Side-chain requirements of a minibinder against a GCN5 family acetyltransferase

The starting design is a helical minibinder of 85 residues that rests, mainly through its first and fourth helices, against a GCN5 family acetyltransferase from Bacillales.

Target sequence: MKIRMGTIEDVTSIAQVHVASWQTTYKGIISDDYLNNLSVESRLNNWNGVFQNPKPDHAVIVVENDDGAIVGFTHGGKCRSEQYNFDSEVYSIYLLKEYQGQGYGKALFSTLINHLKLHNYHSCMLWVLADNSAKAFYSSLGGKIFAEKDIQIGNDILKELAFGWDELV

Starting binder sequence: GFSPEARRLLDILNKQLGYAAKEYESEPALRRFFREVQRLAAAGDAAGLRDHLRRNRDALSYLSSLAAEAIQETASRLIRELEKQ

This is the structural model for those sequences.
Amino acid sequence: MKIRMGTIEDVTSIAQVHVASWQTTYKGIISDDYLNNLSVESRLNNWNGVFQNPKPDHAVIVVENDDGAIVGFTHGGKCRSEQYNFDSEVYSIYLLKEYQGQGYGKALFSTLINHLKLHNYHSCMLWVLADNSAKAFYSSLGGKIFAEKDIQIGNDILKELAFGWDELV
Amino acid sequence: GFSPEARRLLDILNKQLGYAAKEYESEPALRRFFREVQRLAAAGDAAGLRDHLRRNRDALSYLSSLAAEAIQETASRLIRELEKQ
């Protein structure tokens, strides 16, 4: 596997991985109707905006398989919420299903954390669905649950958990 | 009036905003932003809703990425449905 900073040339691949990873990760949690109608074009437009307005302390990091195809990504930067006592945030982290459970997620997370440390961030938080098995992954990385909230996605009412790292390691 | 699909999407959007309200109820500027989303959507004002969301993108960042994506996705579907009229 190869981990690197994403570039604007990666936007189409990132948008495709974004939609594909939702369709597998949230199957059985979010309705098939919602997942099957996700817009790749909407994600492509959002990712174009991210790369066209770069912030040095933020990062979009991609992972390639041995064939050079992008199979996962993470995005993070300054914490967007003022109500919690963390200075940075993982906004998203997604992998294609066939690459899960093989160290790719840890590599993406660790690379993003190192970037945040280099930009003088000291703590980090993220949101994850309570029904997402990735909770165990974040716990294994030393994250601690500190908040929860309800959200609605399509017709589904779901719970999100906030994980926090008081120190970046 | 709203088509049946537009009514369904509006109902979903209102529920999504209701769950998000717990995050922004103490923040007057965020309350105003989300009330305007509701008003424009209920009025069937596709162009106004599109413009409001584009100009105020940062307001959604108060929410988790999942919640923000859900609101944007439902709003986009509603806008497209309204534009068919």

The binder's first helix lies along the target strand and loop running from Lys149 to Asn155. Its fourth helix sets Leu66 among target Trp22, Tyr26, Leu129 and Ile153, while binder Glu69 and Glu73 form salt bridges with target Arg43. All structures and binding changes described here are computed, and none is confirmed by experiment. Each design is made from, and compared with, the best one so far, called the baseline.

The first mutation examined is A70F, and predicted binding is diminished by it. Binder Ala70, in the fourth helix, touches target Ile153, whereas phenylalanine also reaches target Trp22, Ile30 and Tyr34. Binder Tyr19, however, loses contact with target Ile151, which suggests that the ring fits only by disturbing the neighbouring helix.

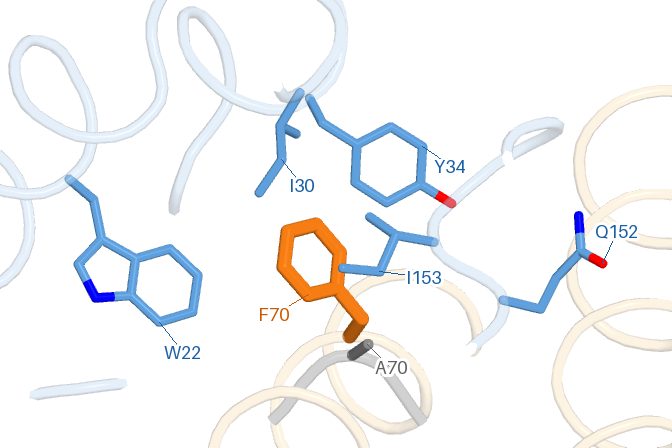
A70F near target Trp22, Ile30, Tyr34 and Ile153, with the old side chain in gray, the new one in orange and target residues in blue. Each close-up shows one of several predicted models, with close polar atoms joined by dashes; the text counts only contacts that most of the models share.

When A70Q is put into the binder instead, predicted affinity falls sharply. Glutamine only grazes target Tyr34 and Ile151 to Ile153. Binder Ser64 also loses its hydrogen bond to target Glu160, and binder Leu66 parts from target Tyr26. Space at position 70 appears limited, and an amide without a partner probably adds a desolvation cost.

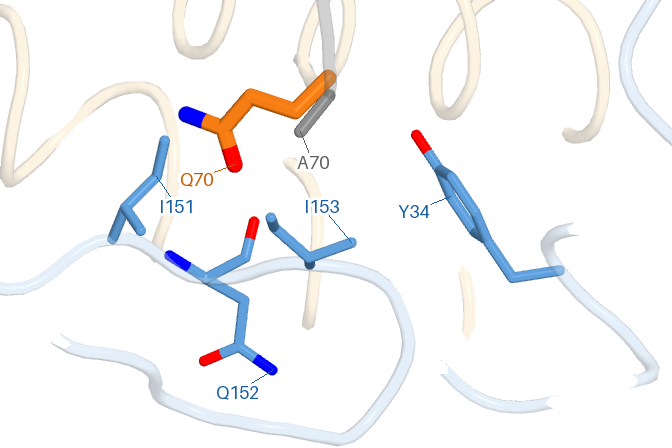
A70Q beside target Tyr34, Ile151, Gln152 and Ile153.

With I12L installed, the design is expected to be an inferior binder. In the first helix, Ile12 rests against the target loop at Gly154 and Asn155; leucine keeps the former and exchanges the latter for target Gln152. The two side chains differ in branching, so shape may matter, but this small shift does not clearly explain the loss.

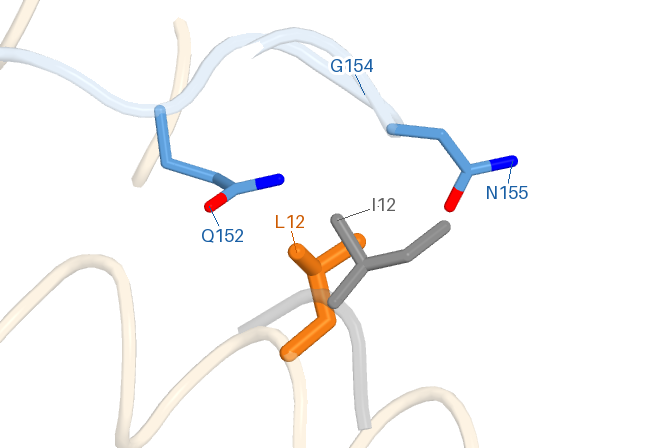
I12L beside target Gln152, Gly154 and Asn155.

Modelled binding after S64L is far worse than that of the baseline. Binder Ser64, in the loop before the fourth helix, lies against target Trp127 and hydrogen bonds to target Glu160. Leucine cannot make that bond and instead meets target Trp47 in a shifted pose. New contacts form elsewhere, but the salt bridges from binder Glu23 to target Lys149 and from binder Glu69 to target Arg43 are lost.

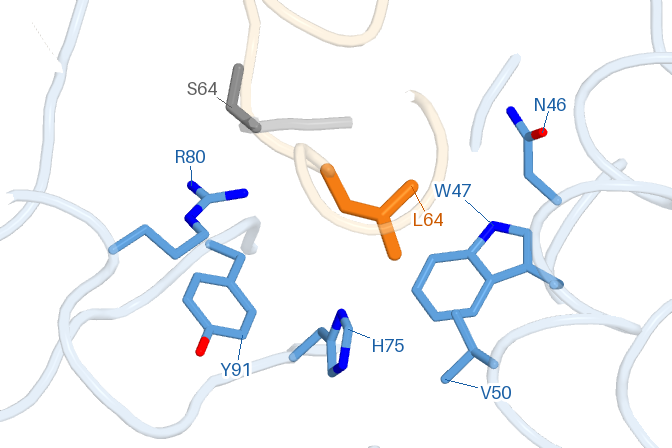
S64L near target Trp47, Arg80 and Tyr91, with the old binder laid onto the new pose.

The design combining I12M and Y19F looks, in prediction, like a better binder than the baseline. Methionine keeps the contact with target Gly154 and extends to Tyr34, an aromatic partner suited to its flexible, nonpolar chain. Binder Phe19, also in the first helix, covers target Asp150, Ile151, Gln152 and Ile157 just as tyrosine does, so the hydroxyl seems dispensable. Binder Tyr24 gains a hydrogen bond to target Lys149. Neither mutation can be credited alone, and both enter the baseline.

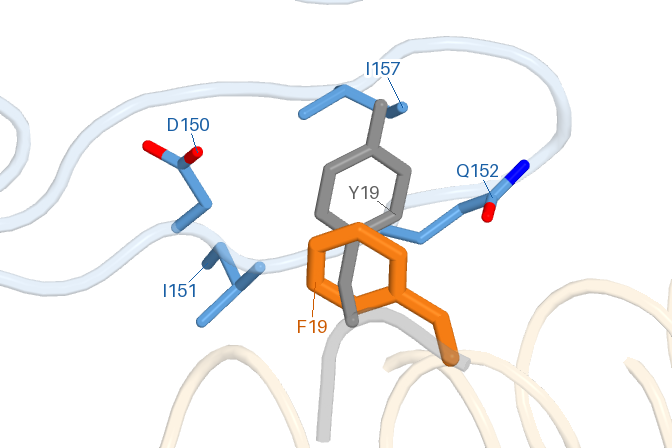
Y19F against target Asp150, Ile151, Gln152 and Ile157.

L63E and S76T on the binder bring predicted binding down from the new baseline. Loop residue Leu63 only brushes target Arg80, while glutamate settles against target Asn46; position 76, in the fourth helix, stays at the fringe of target Ser42. Binder Ser64 trades target Trp127 and Glu160 for His75 and Tyr91. This displacement of the loop may be the cost, though the two mutations are not separated.

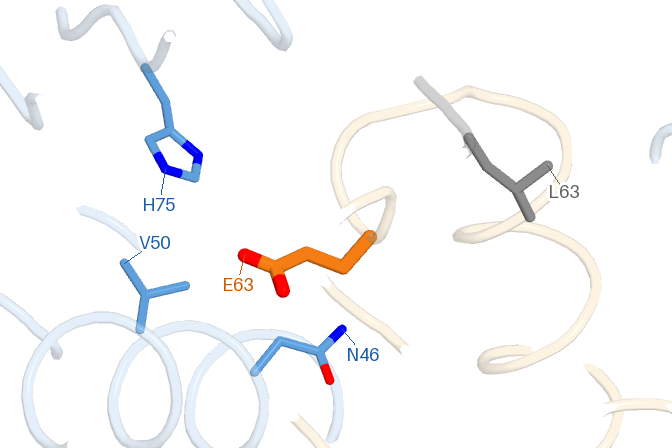
L63E near target Asn46, Val50 and His75, with the old binder laid onto the new pose.

Here L63M and R77Q are examined together, and computed binding is essentially unaffected. Binder Met63 hydrogen bonds to target Arg80 through its backbone. In the fourth helix, Gln77 gives up the contacts of arginine with target Tyr34 but stays against target Asn37 and bonds to its backbone. Gains and losses may balance, and neither mutation is kept.

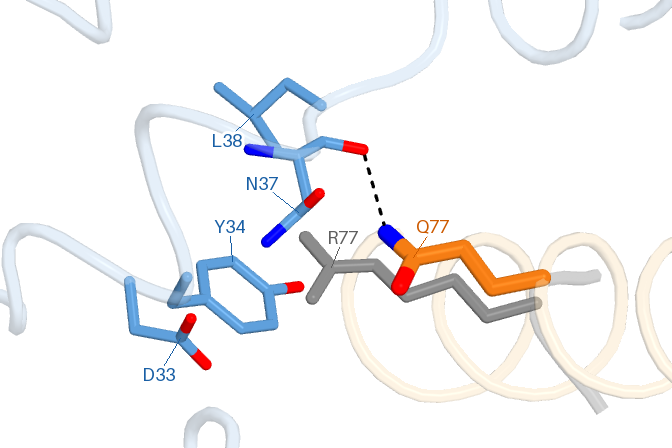
R77Q beside target Asp33, Tyr34, Asn37 and Leu38.

When M12R and L66V are introduced, predicted affinity drops steeply. Binder Arg12 still touches target Gly154 but lacks the contact of methionine with target Tyr34. The shorter Val66 retains target Trp22 and Ile151 and picks up Ile153, yet no longer reaches Tyr26 or Leu129 in that pocket. Both changes plausibly weaken nonpolar packing, and either could dominate.

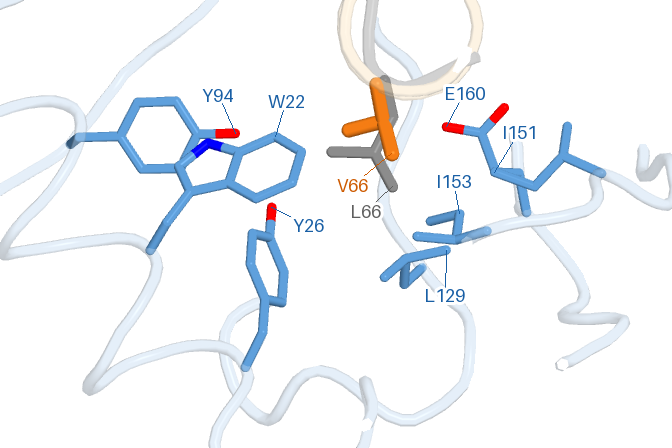
L66V among target Trp22, Tyr26, Leu129, Ile151 and Ile153.

With R77K installed, the design is predicted to be an equivalent binder, and the baseline stands. Like glutamine, lysine lets go of target Tyr34 while touching target Asn37 and bonding to its backbone. Several long hydrogen bond donors therefore seem able to serve here.

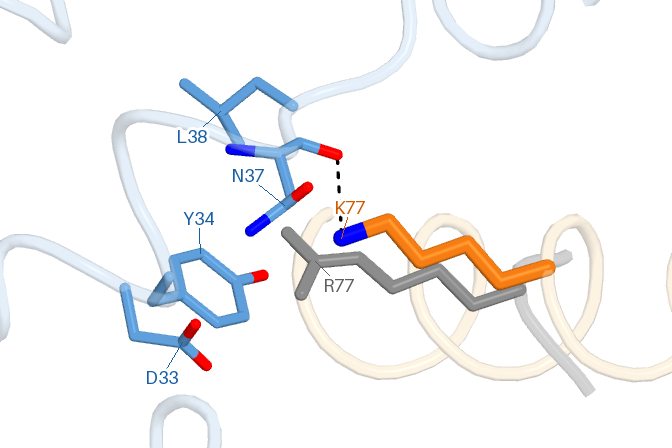
R77K beside target Asp33, Tyr34, Asn37 and Leu38.

Predicted binding after E73R is much poorer than that of the baseline. Binder Glu73 lies against target Tyr34 and Leu38, accepts a hydrogen bond from the backbone of target Ser39 and pairs with target Arg43. Arginine turns to target Tyr34 and Asn37, and binder Ser65 loses its bond to target Arg80. The likely cause is the charge reversal, which removes a salt bridge and brings like charges near each other.

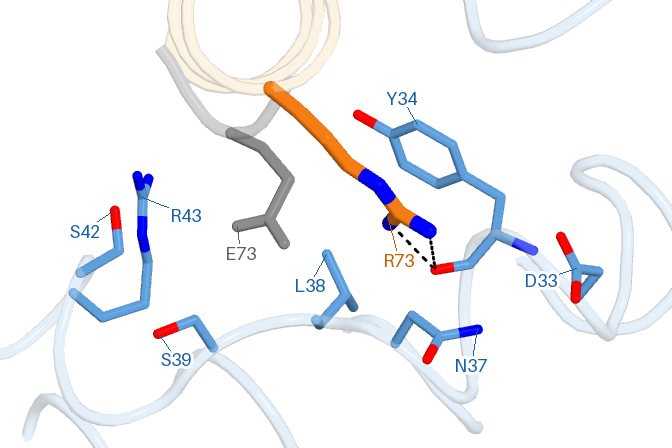
E73R near target Tyr34, Asn37, Ser39 and Arg43.

The Q16E and S76H design looks like a stronger binder than the baseline in the model. In the first helix, Glu16 preserves the contact with target Gln152 and the hydrogen bond to the backbone of target Gly154, and now also nestles against that glycine. Binder His76 reaches target Glu41 and Ser42, across a gap that serine scarcely spans. Closer contact at either site could account for the gain, and both mutations are carried forward.

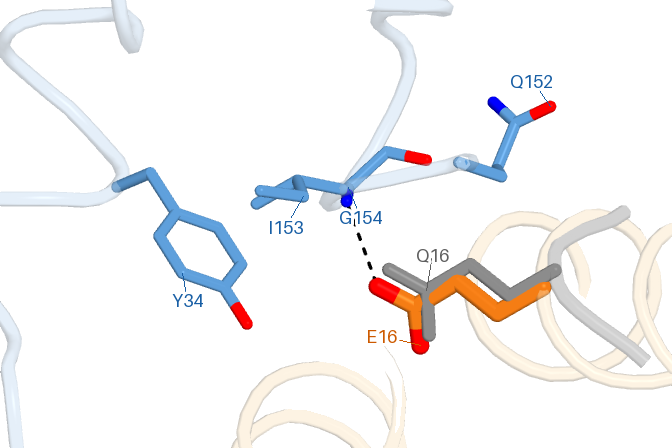
Q16E beside target Tyr34, Gln152, Ile153 and Gly154.

F19A and A70F on this binder send computed binding below the baseline. Alanine at 19 abandons the broad contact with target Asp150, Ile151, Gln152 and Ile157, leaving a faint touch on Gln152. Binder Phe70 again reaches target Trp22, Ile30 and Tyr34, but the backbone hydrogen bond that Ala70 now makes to that tyrosine disappears. The added ring evidently does not make up for the one removed and, given its earlier result alone, may itself do harm.

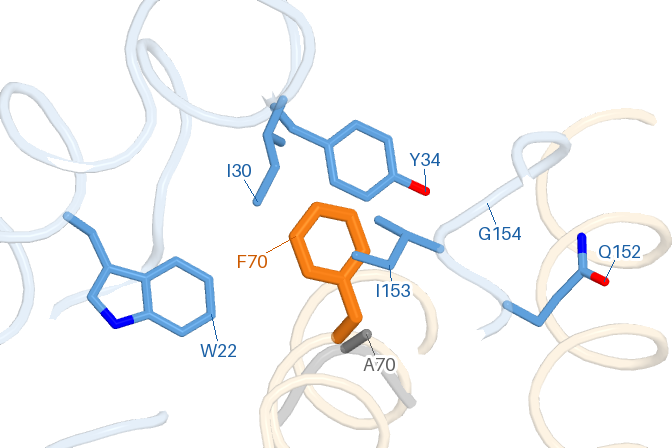
A70F among target Trp22, Ile30, Tyr34 and Ile153.

Here E16D is examined, and predicted binding is greatly diminished. Aspartate keeps the charge but is one methylene shorter, so it loses the backbone hydrogen bond to target Gly154 and only skims that residue and target Gln152. Along the same helix, binder Arg8 and Lys15 lose their links to target Asp33 and Asn155, respectively. Since glutamine also makes the bond, reach appears to matter more than charge.

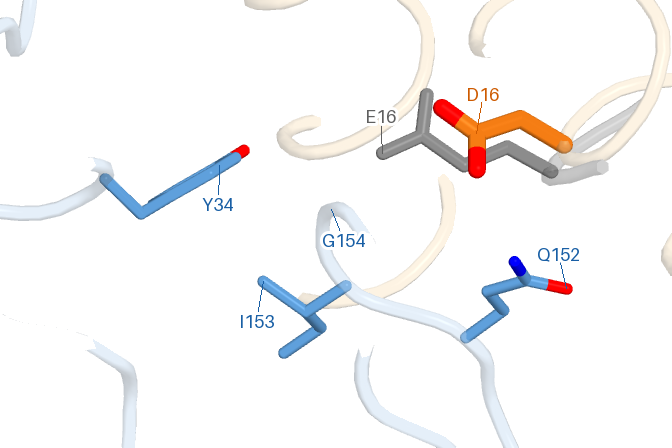
E16D beside target Tyr34, Gln152, Ile153 and Gly154.

When L66W and A67L are put into the fourth helix, modelled affinity falls a long way. Tryptophan keeps the partners of leucine and adds target Ile30 and Ile153, while Leu67 touches target Ile151 as alanine does. Elsewhere, binder Phe19, Tyr24 and Ser64 lose contact with target Ile157, Lys149 and Trp127, respectively. The combined bulk probably wedges the surfaces apart.

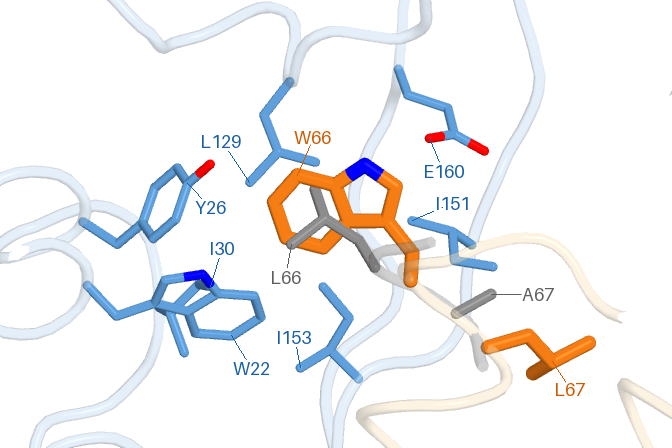
L66W and A67L among target Trp22, Tyr26, Ile30, Leu129, Ile151 and Ile153.

With S64I and S65A installed, the design is expected to be a far inferior binder. In the baseline, binder Ser64 hydrogen bonds to target Glu160, and Ser65, at the start of the fourth helix, bonds to target Arg80 and the backbone of target Tyr91. The mutant cannot be placed reliably on the target, so its contacts are unknown. Together with S64L, this suggests that small hydroxyl side chains here help seat the binder.

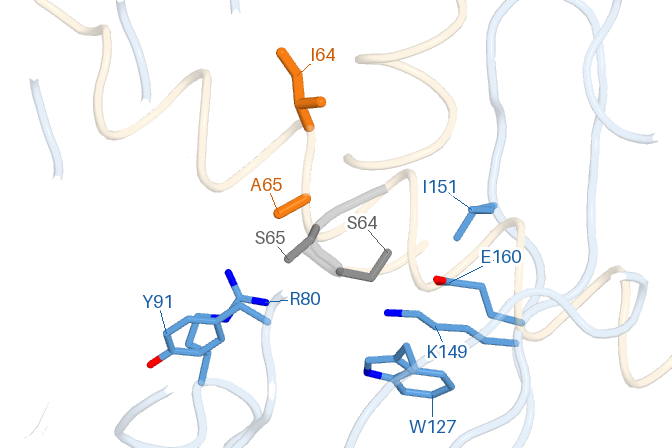
S64I and S65A near target Arg80, Tyr91, Trp127 and Glu160, with the variant laid onto the earlier design's pose.

Computed binding after R57Q and R77Q is on par with that of the baseline, which is retained. In the binder's third helix, Arg57 makes only glancing contact with target Asn45 and Asn46, and glutamine forms a hydrogen bond to the latter. Binder Gln77 again leaves target Tyr34 and holds target Asn37. Neither positive charge seems essential.

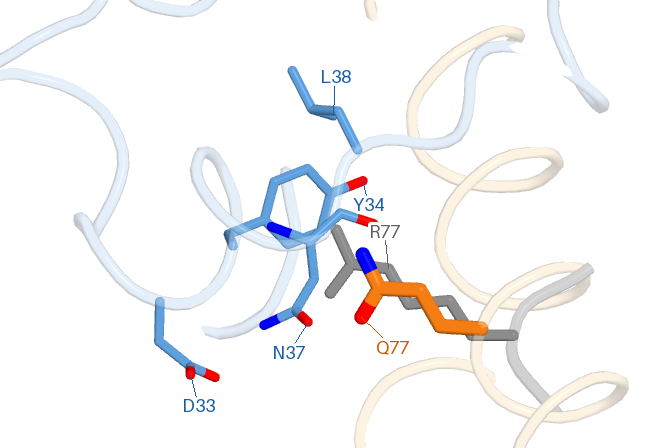
R77Q near target Asp33, Tyr34, Asn37 and Leu38.

The Y24P and E69D design looks neither better nor worse than the baseline in predicted binding, and is not adopted. Proline, in the loop after the first helix, replaces the hydrogen bond to target Lys149 with a contact on target Gln83, while binder Glu23 pairs with that lysine, perhaps in compensation. Binder Asp69 preserves the interactions of glutamate with target His18, Trp22 and Arg43, so the shorter acid appears sufficient.

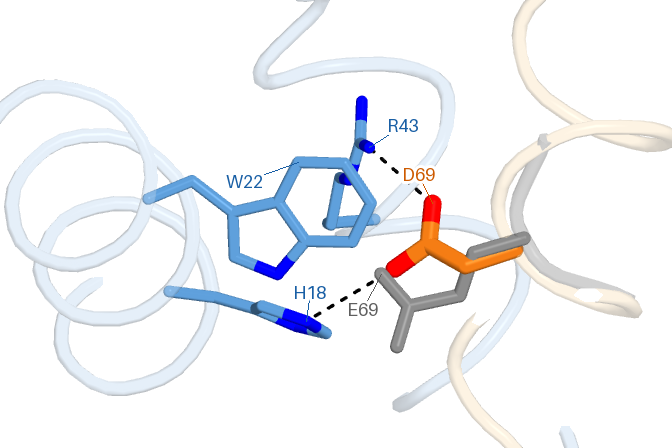
E69D beside target His18, Trp22 and Arg43.

E73D on the binder moves predicted binding up from the baseline, and the mutation is kept. Aspartate retains the contacts with target Tyr34 and Leu38, the bond to the target Ser39 backbone and the salt bridge to target Arg43. Elsewhere, binder Arg50 pairs with target Glu41, binder Arg54 meets target Asn45 and binder Glu69 bonds to target Trp22, although binder Arg77 leaves target Tyr34. The local contacts do not explain the gain, but a shorter acid may let the surrounding surfaces settle closer.

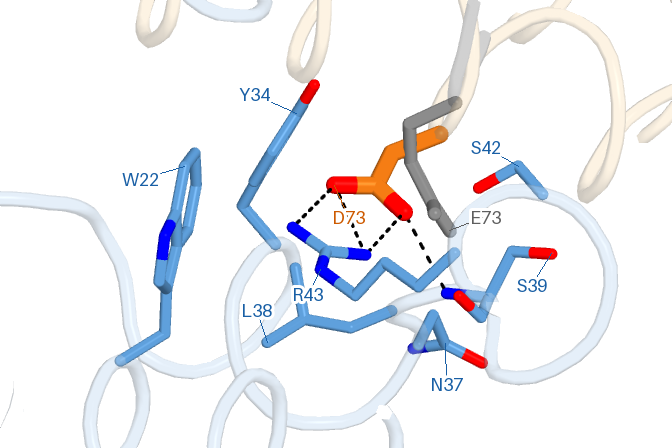
E73D near target Tyr34, Leu38, Ser39 and Arg43.

This last design is the best overall. It carries I12M, Q16E, Y19F, E73D and S76H, has a confidently modelled interface, and is predicted to bind far better than the starting design.

Final binder sequence: GFSPEARRLLDMLNKELGFAAKEYESEPALRRFFREVQRLAAAGDAAGLRDHLRRNRDALSYLSSLAAEAIQDTAHRLIRELEKQ

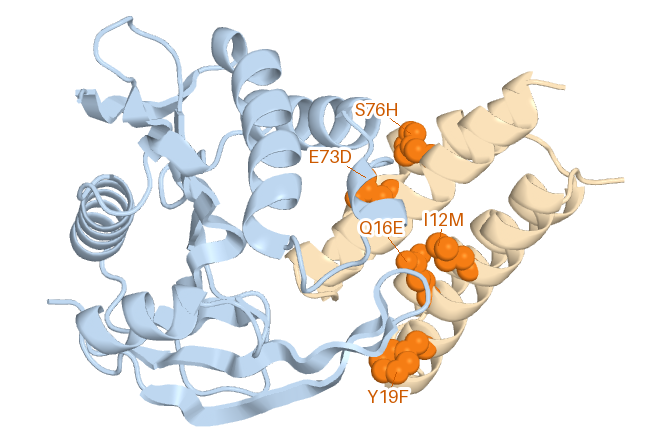
The final complex, with the target in pale blue, the binder in pale orange and the side chains that differ from the start as orange spheres.

Against this target, the predictions favor a nonpolar centre of moderate size, with binder Leu66 in the pocket around target Trp22 and small alanines at 67 and 70. Around it they favor serines at binder positions 64 and 65, and acids at 69 and 73 facing target Arg43, with either length apparently tolerated at 69 and aspartate preferred at 73. The first helix does best with Met12, Phe19 and a Glu16 long enough to reach the backbone of target Gly154, while binder His76 extends the interface to target Glu41 and Ser42, although these four residues are introduced only in pairs. Binder positions 57 and 77 accept other long polar side chains. The predictions disfavor a positive charge at 73, a shorter acid at 16, leucine at 12, bulky nonpolar residues at 64 and larger residues at 70. Paired mutations also caution against resizing Leu66 or removing the ring at 19. Added bulk at the centre is best avoided, even where it touches more of the target.